User: The target is an EfeO-type cupredoxin-like domain-containing protein from a candidate division NC10 bacterium.

Target: MRRNWHQGIGIGLAALTVALAVPGEAQRAAGPSGVTHVITIQAGRIEPATLTAKPGDTVVWSNATPWNEAMILFEKGKEVALACVAPVGFFLTASGTYTSGLISPGGVASLCIVEPGTYEYRVNQIRSDKSFLYPGKIVVR

Starting nanobody, numbered sequentially: QVQLQESGGGLVQPGGSLRLSCAASGSISSIPFLGWYRQPPGKQREWVATIIDDGSTRYADSVKGRFAISRDNAKNTVYLQMNDLKPEDTAVYYCNAINYYEDSWGQGTQVTVSS

All structures and binding effects here are predicted rather than measured.

What does binder mutation Y101→P do? This CDR3 tyrosine's backbone hydrogen-bonds to target R122.

Advisor: Computed binding drops sharply. Proline keeps that bond, but neighboring binder Y100 loses its own backbone bond to target R122 and its contact with L73. The rigid ring probably distorts the loop.

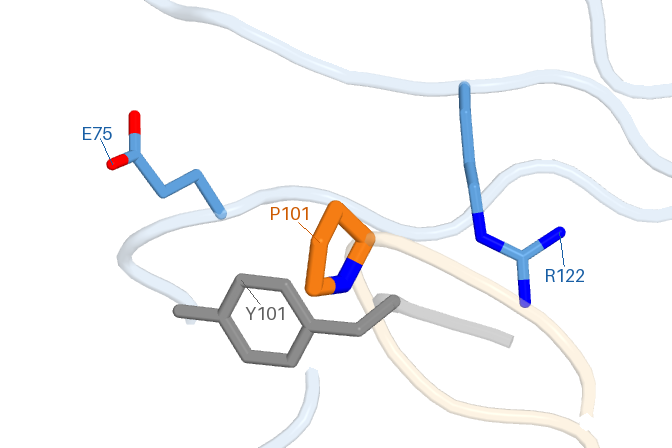
Y101→P near target E75 and R122, with the old side chain gray, the new one orange and target residues blue. Dashes in these pictures mark polar contacts in a single prediction; a bond that most other predictions lack is treated as absent in the text.

User: And D103→S? The aspartate hydrogen-bonds to target N124 and S131.

Advisor: Computed binding is essentially unchanged, so the baseline stays. Serine bonds only to S131, suggesting that the charge and the N124 bond are dispensable.

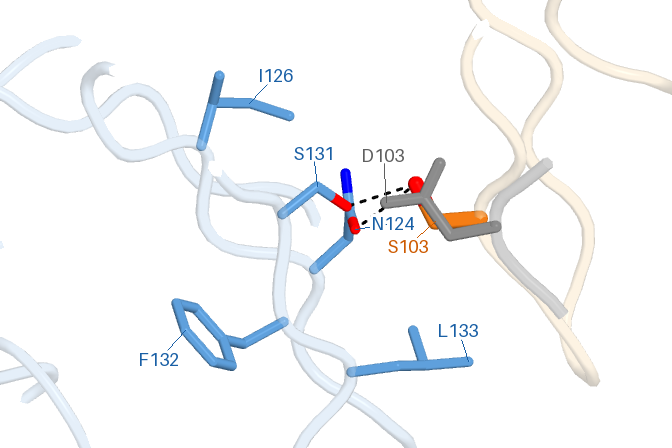
D103→S near target N124, S131 and L133.

User: What about I52→L with Y100→L? Binder I52 touches target F91, while Y100 lies against target L73, F74, E75, Y121 and R122.

Advisor: The calculation disfavors the pair. Binder L52 still meets F91, but L100 loses F74, Y121 and the backbone bond to R122. The missing ring may be responsible, though neither mutation is isolated.

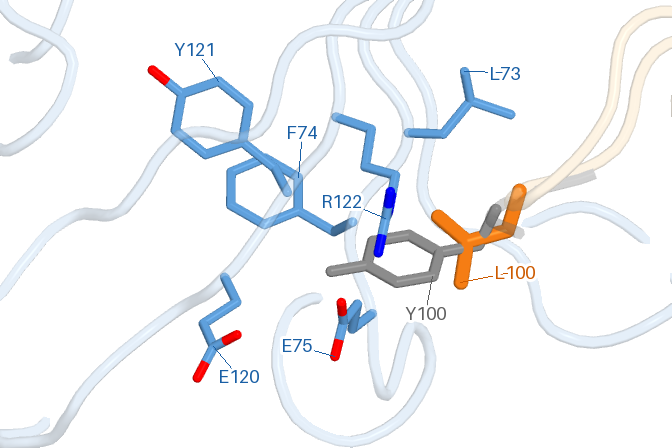
Y100→L among target L73, F74, E75, Y121 and R122.

User: In CDR1, F33 rests on target M71, L73 and T99. How does F33→W fare?

Advisor: Computed binding holds level, and the variant is not kept. Tryptophan retains M71 and T99 and trades L73 for target F91 and G101, apparently an even exchange.

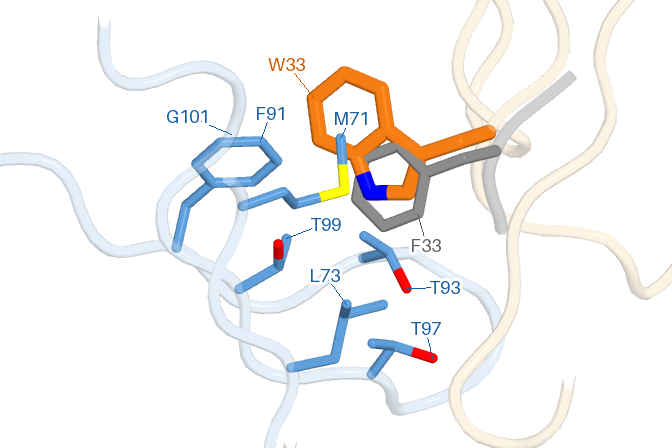
F33→W near target M71, L73, F91, T99 and G101.

User: What about D53→Y with D54→N in CDR2? D53 hydrogen-bonds to target T93 and S95 and the backbone of A94 and S95. Binder D54 only grazes A94.

Advisor: This variant is strongly disfavored by the calculation. No reliable binding pose emerges, so its contacts are unknown. Losing the hydrogen bonds of D53 is a plausible cause.

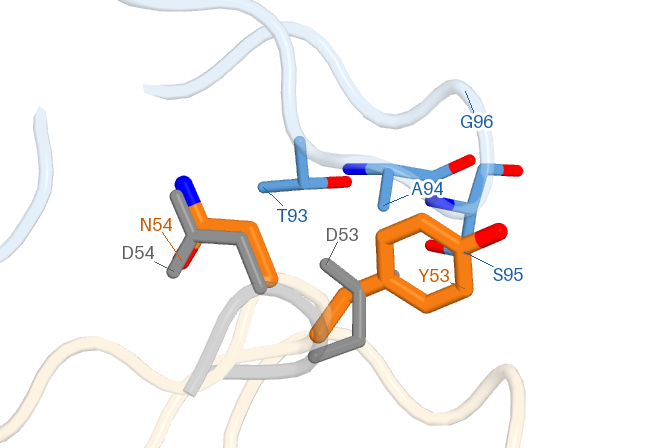
D53→Y and D54→N overlaid on the baseline pose, near target T93, A94 and S95.

User: And D53→K alone, at that same target patch?

Advisor: Computed binding falls steeply, again without a dependable pose. A short carboxylate can accept bonds from hydroxyls and backbone amides, a job that long, positive lysine probably cannot take over.

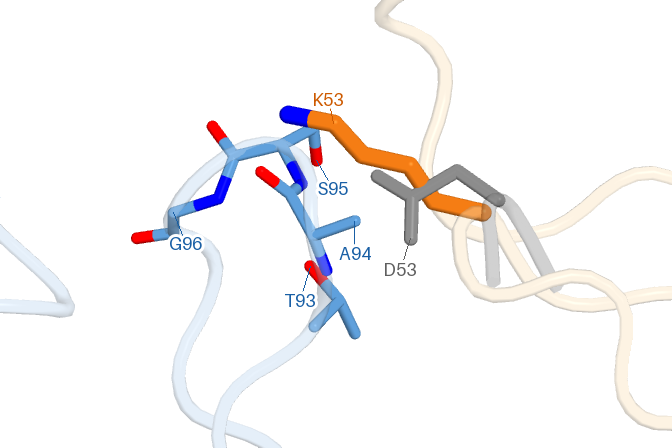
D53→K overlaid on the baseline pose, near target T93, A94 and S95.

User: What does Y101→G do, where the backbone bonds to target R122?

Advisor: Computed binding goes down. Glycine merely brushes target L133, and both binder positions 100 and 101 lose their bonds to R122. Binder F33 also loses target L73, and D53 its bond to target T93. Added flexibility may unsettle the loop.

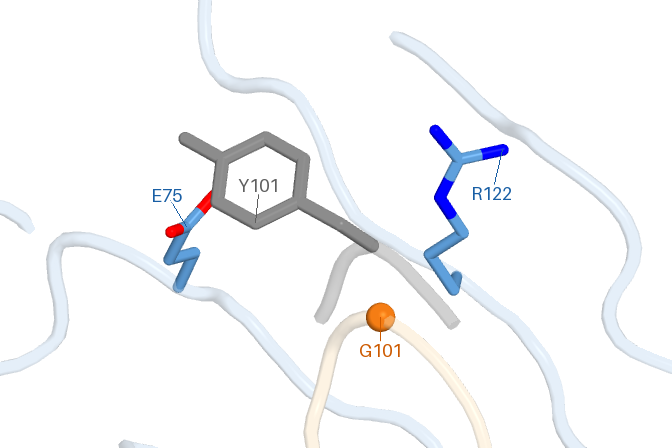
Y101→G near target E75 and R122.

User: Binder I98 sits against target M71 and L73. What happens with I98→N?

Advisor: The calculation heavily disfavors it. Asparagine makes only faint contact with target M71, L73 and N124. Its polar amide is likely a poor partner for the greasy methionine and leucine.

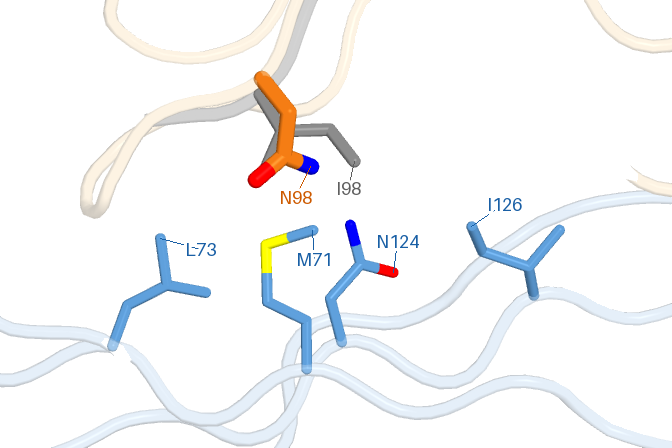
I98→N near target M71, L73 and N124.

User: And Y100→R? The tyrosine lies against target L73, F74, E75, Y121 and R122.

Advisor: Computed binding drops greatly, and no trustworthy pose results. Arginine lacks the aromatic ring, and its positive charge may be repelled by target R122.

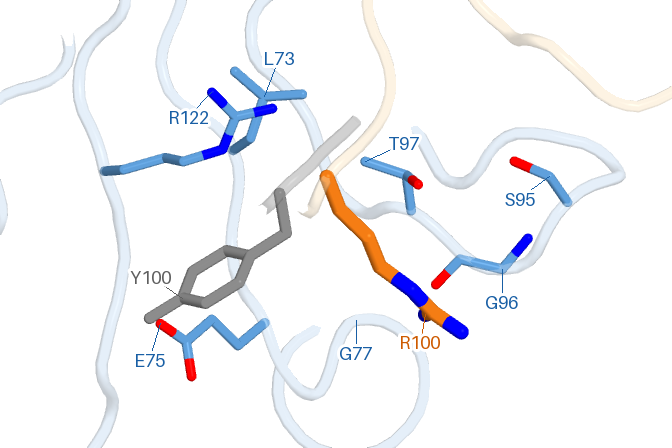
Y100→R near target L73, E75 and R122.

User: How about I98→L together with N99→S? Binder I98 contacts target M71 and L73, while binder N99 scarcely reaches target L73 and L133.

Advisor: Computed binding goes up, and this variant becomes the baseline, so both mutations carry forward. Leucine keeps M71 and L73 and adds target N124, while serine remains peripheral. Binder F33 also gains target T93. A better hydrophobic fit at 98 is plausible, but either mutation could contribute.

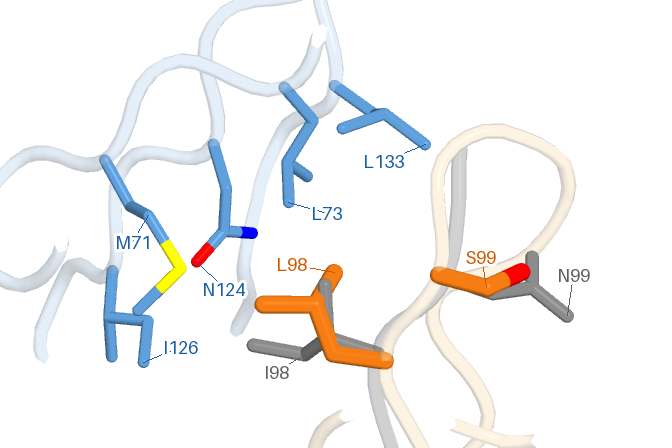
I98→L and N99→S near target M71, L73, N124 and L133.

User: What about D103→Y? The aspartate now bonds to target N124 and S131 and touches L133.

Advisor: It is disfavored by the calculation. Tyrosine contacts S131 and L133 and bonds to the S131 backbone, but loses N124. Since serine loses that bond harmlessly, bulk seems the likelier problem.

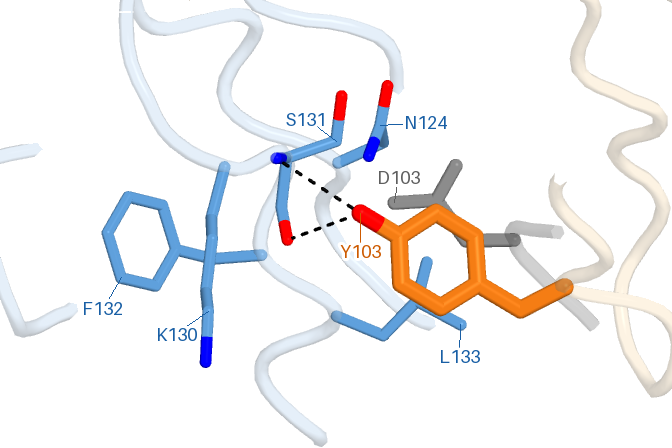
D103→Y near target N124, S131 and L133.

User: And P32→Y with D53→W? The proline rests on target T93 and T97, and the aspartate bonds to T93, A94 and S95.

Advisor: Computed binding plunges, and the binder cannot be placed with confidence. This fits a need for D53, leaving the effect of P32→Y unresolved.

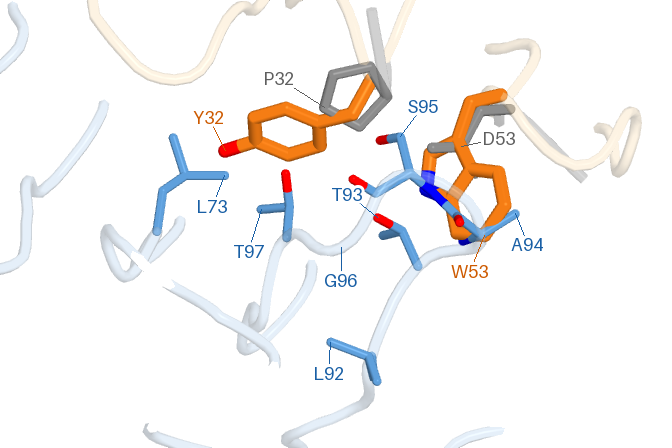
P32→Y and D53→W overlaid on the baseline pose, near target T93, A94, S95 and T97.

User: What does S99→F do? The serine hardly reaches target L73 and L133.

Advisor: Computed binding falls sharply, with no reliable pose. The contacts don't explain this, though a bulky ring might disturb the shape of CDR3.

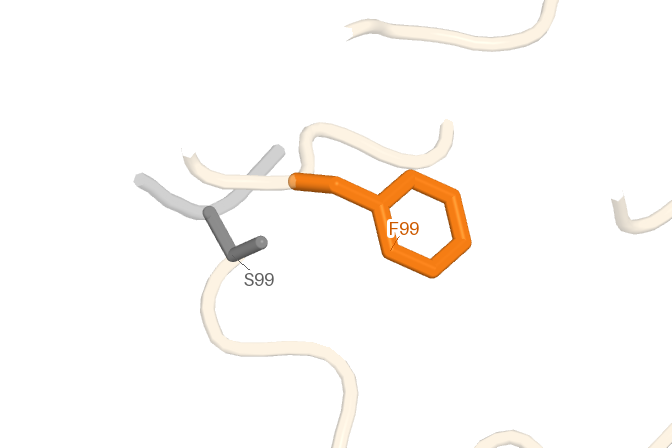
S99→F, with no target residue close enough to be drawn.

User: What about D53→G with Y101→F? Binder D53 bonds to target T93, A94 and S95, and binder Y101 now hydrogen-bonds to target E75.

Advisor: The calculation strongly disfavors the pair. The pose shifts, with glycine only skimming target F91 and phenylalanine just brushing target E75. Binder R58 gains target L102, while binder L98 loses target L73. Both mutations remove hydrogen bonds, which may let the binder slide.

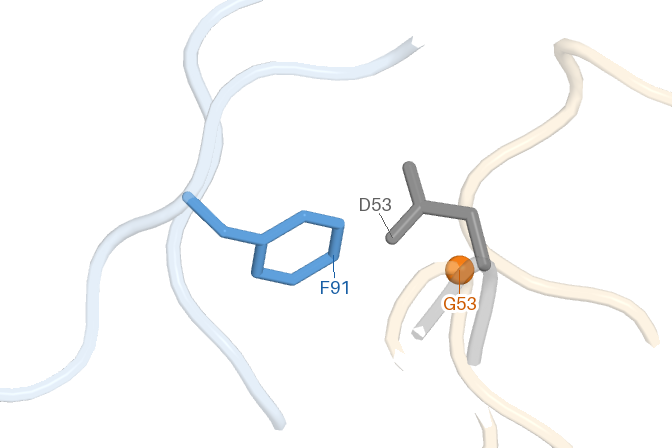
D53→G near target F91, with the old binder laid onto the new pose.

User: Binder F33 now touches target W5, M71, L73, F91, T93 and T99. What does F33→L do?

Advisor: The calculation favors it, making it the baseline. Leucine keeps only M71. Binder I52 gains target T93, while binder D53 loses its bond there. The contacts don't explain the improvement.

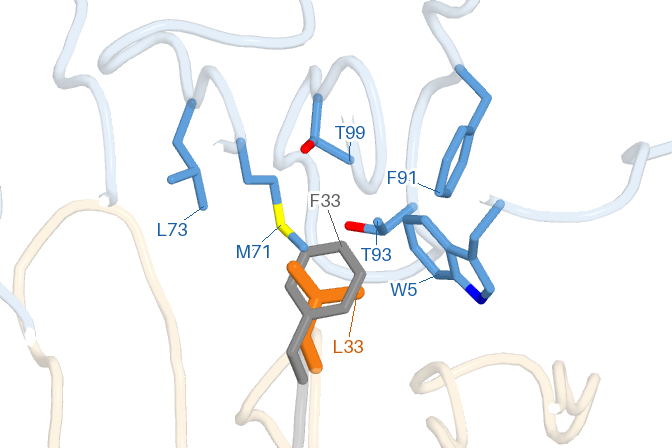
F33→L near target M71, L73, F91, T93 and T99.

User: And Y100→F with D103→S? The tyrosine meets target L73, F74, E75, Y121 and R122, and the aspartate meets target N124, S131 and L133.

Advisor: Computed binding stays about the same, so the baseline stands. Phenylalanine preserves the tyrosine's contacts, suggesting that the hydroxyl is unnecessary, and serine keeps a bond to S131.

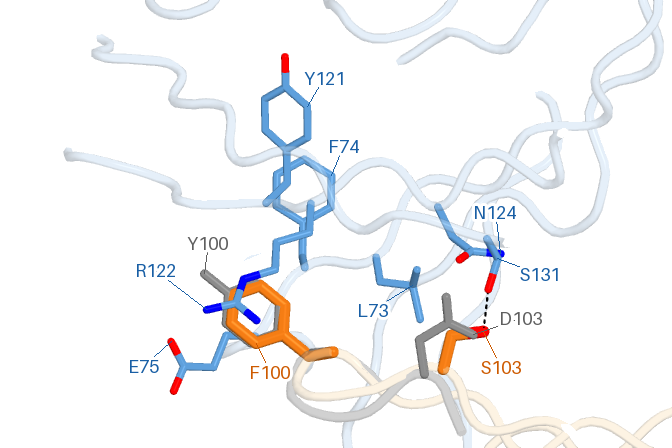
Y100→F and D103→S near target L73, Y121, R122, N124 and S131.

User: Which design is best overall, and what does this target want?

Advisor: The best predicted binder carries F33→L, I98→L and N99→S: QVQLQESGGGLVQPGGSLRLSCAASGSISSIPLLGWYRQPPGKQREWVATIIDDGSTRYADSVKGRFAISRDNAKNTVYLQMNDLKPEDTAVYYCNALSYYEDSWGQGTQVTVSS

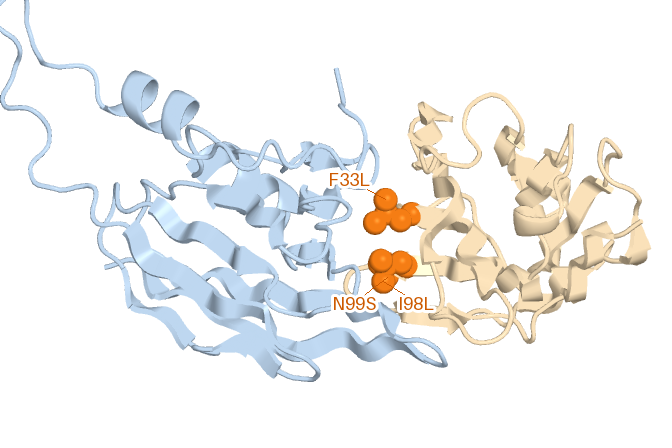
The final complex, with the target pale blue, the binder pale orange and side chains changed from the start as orange spheres.

The predictions favor aspartate at binder position 53, hydrogen-bonding to the target's A94 and S95 loop, and an aromatic ring at 100 against target L73, F74, Y121 and R122. Around target M71 they favor leucine at binder 33 and a hydrophobic residue at 98, with leucine doing best alongside serine at 99. Binder 103 accepts aspartate or serine facing target S131.

They argue against replacing binder D53, putting asparagine at 98 or arginine at 100, adding bulky rings at 99 or 103, and placing proline or glycine at 101.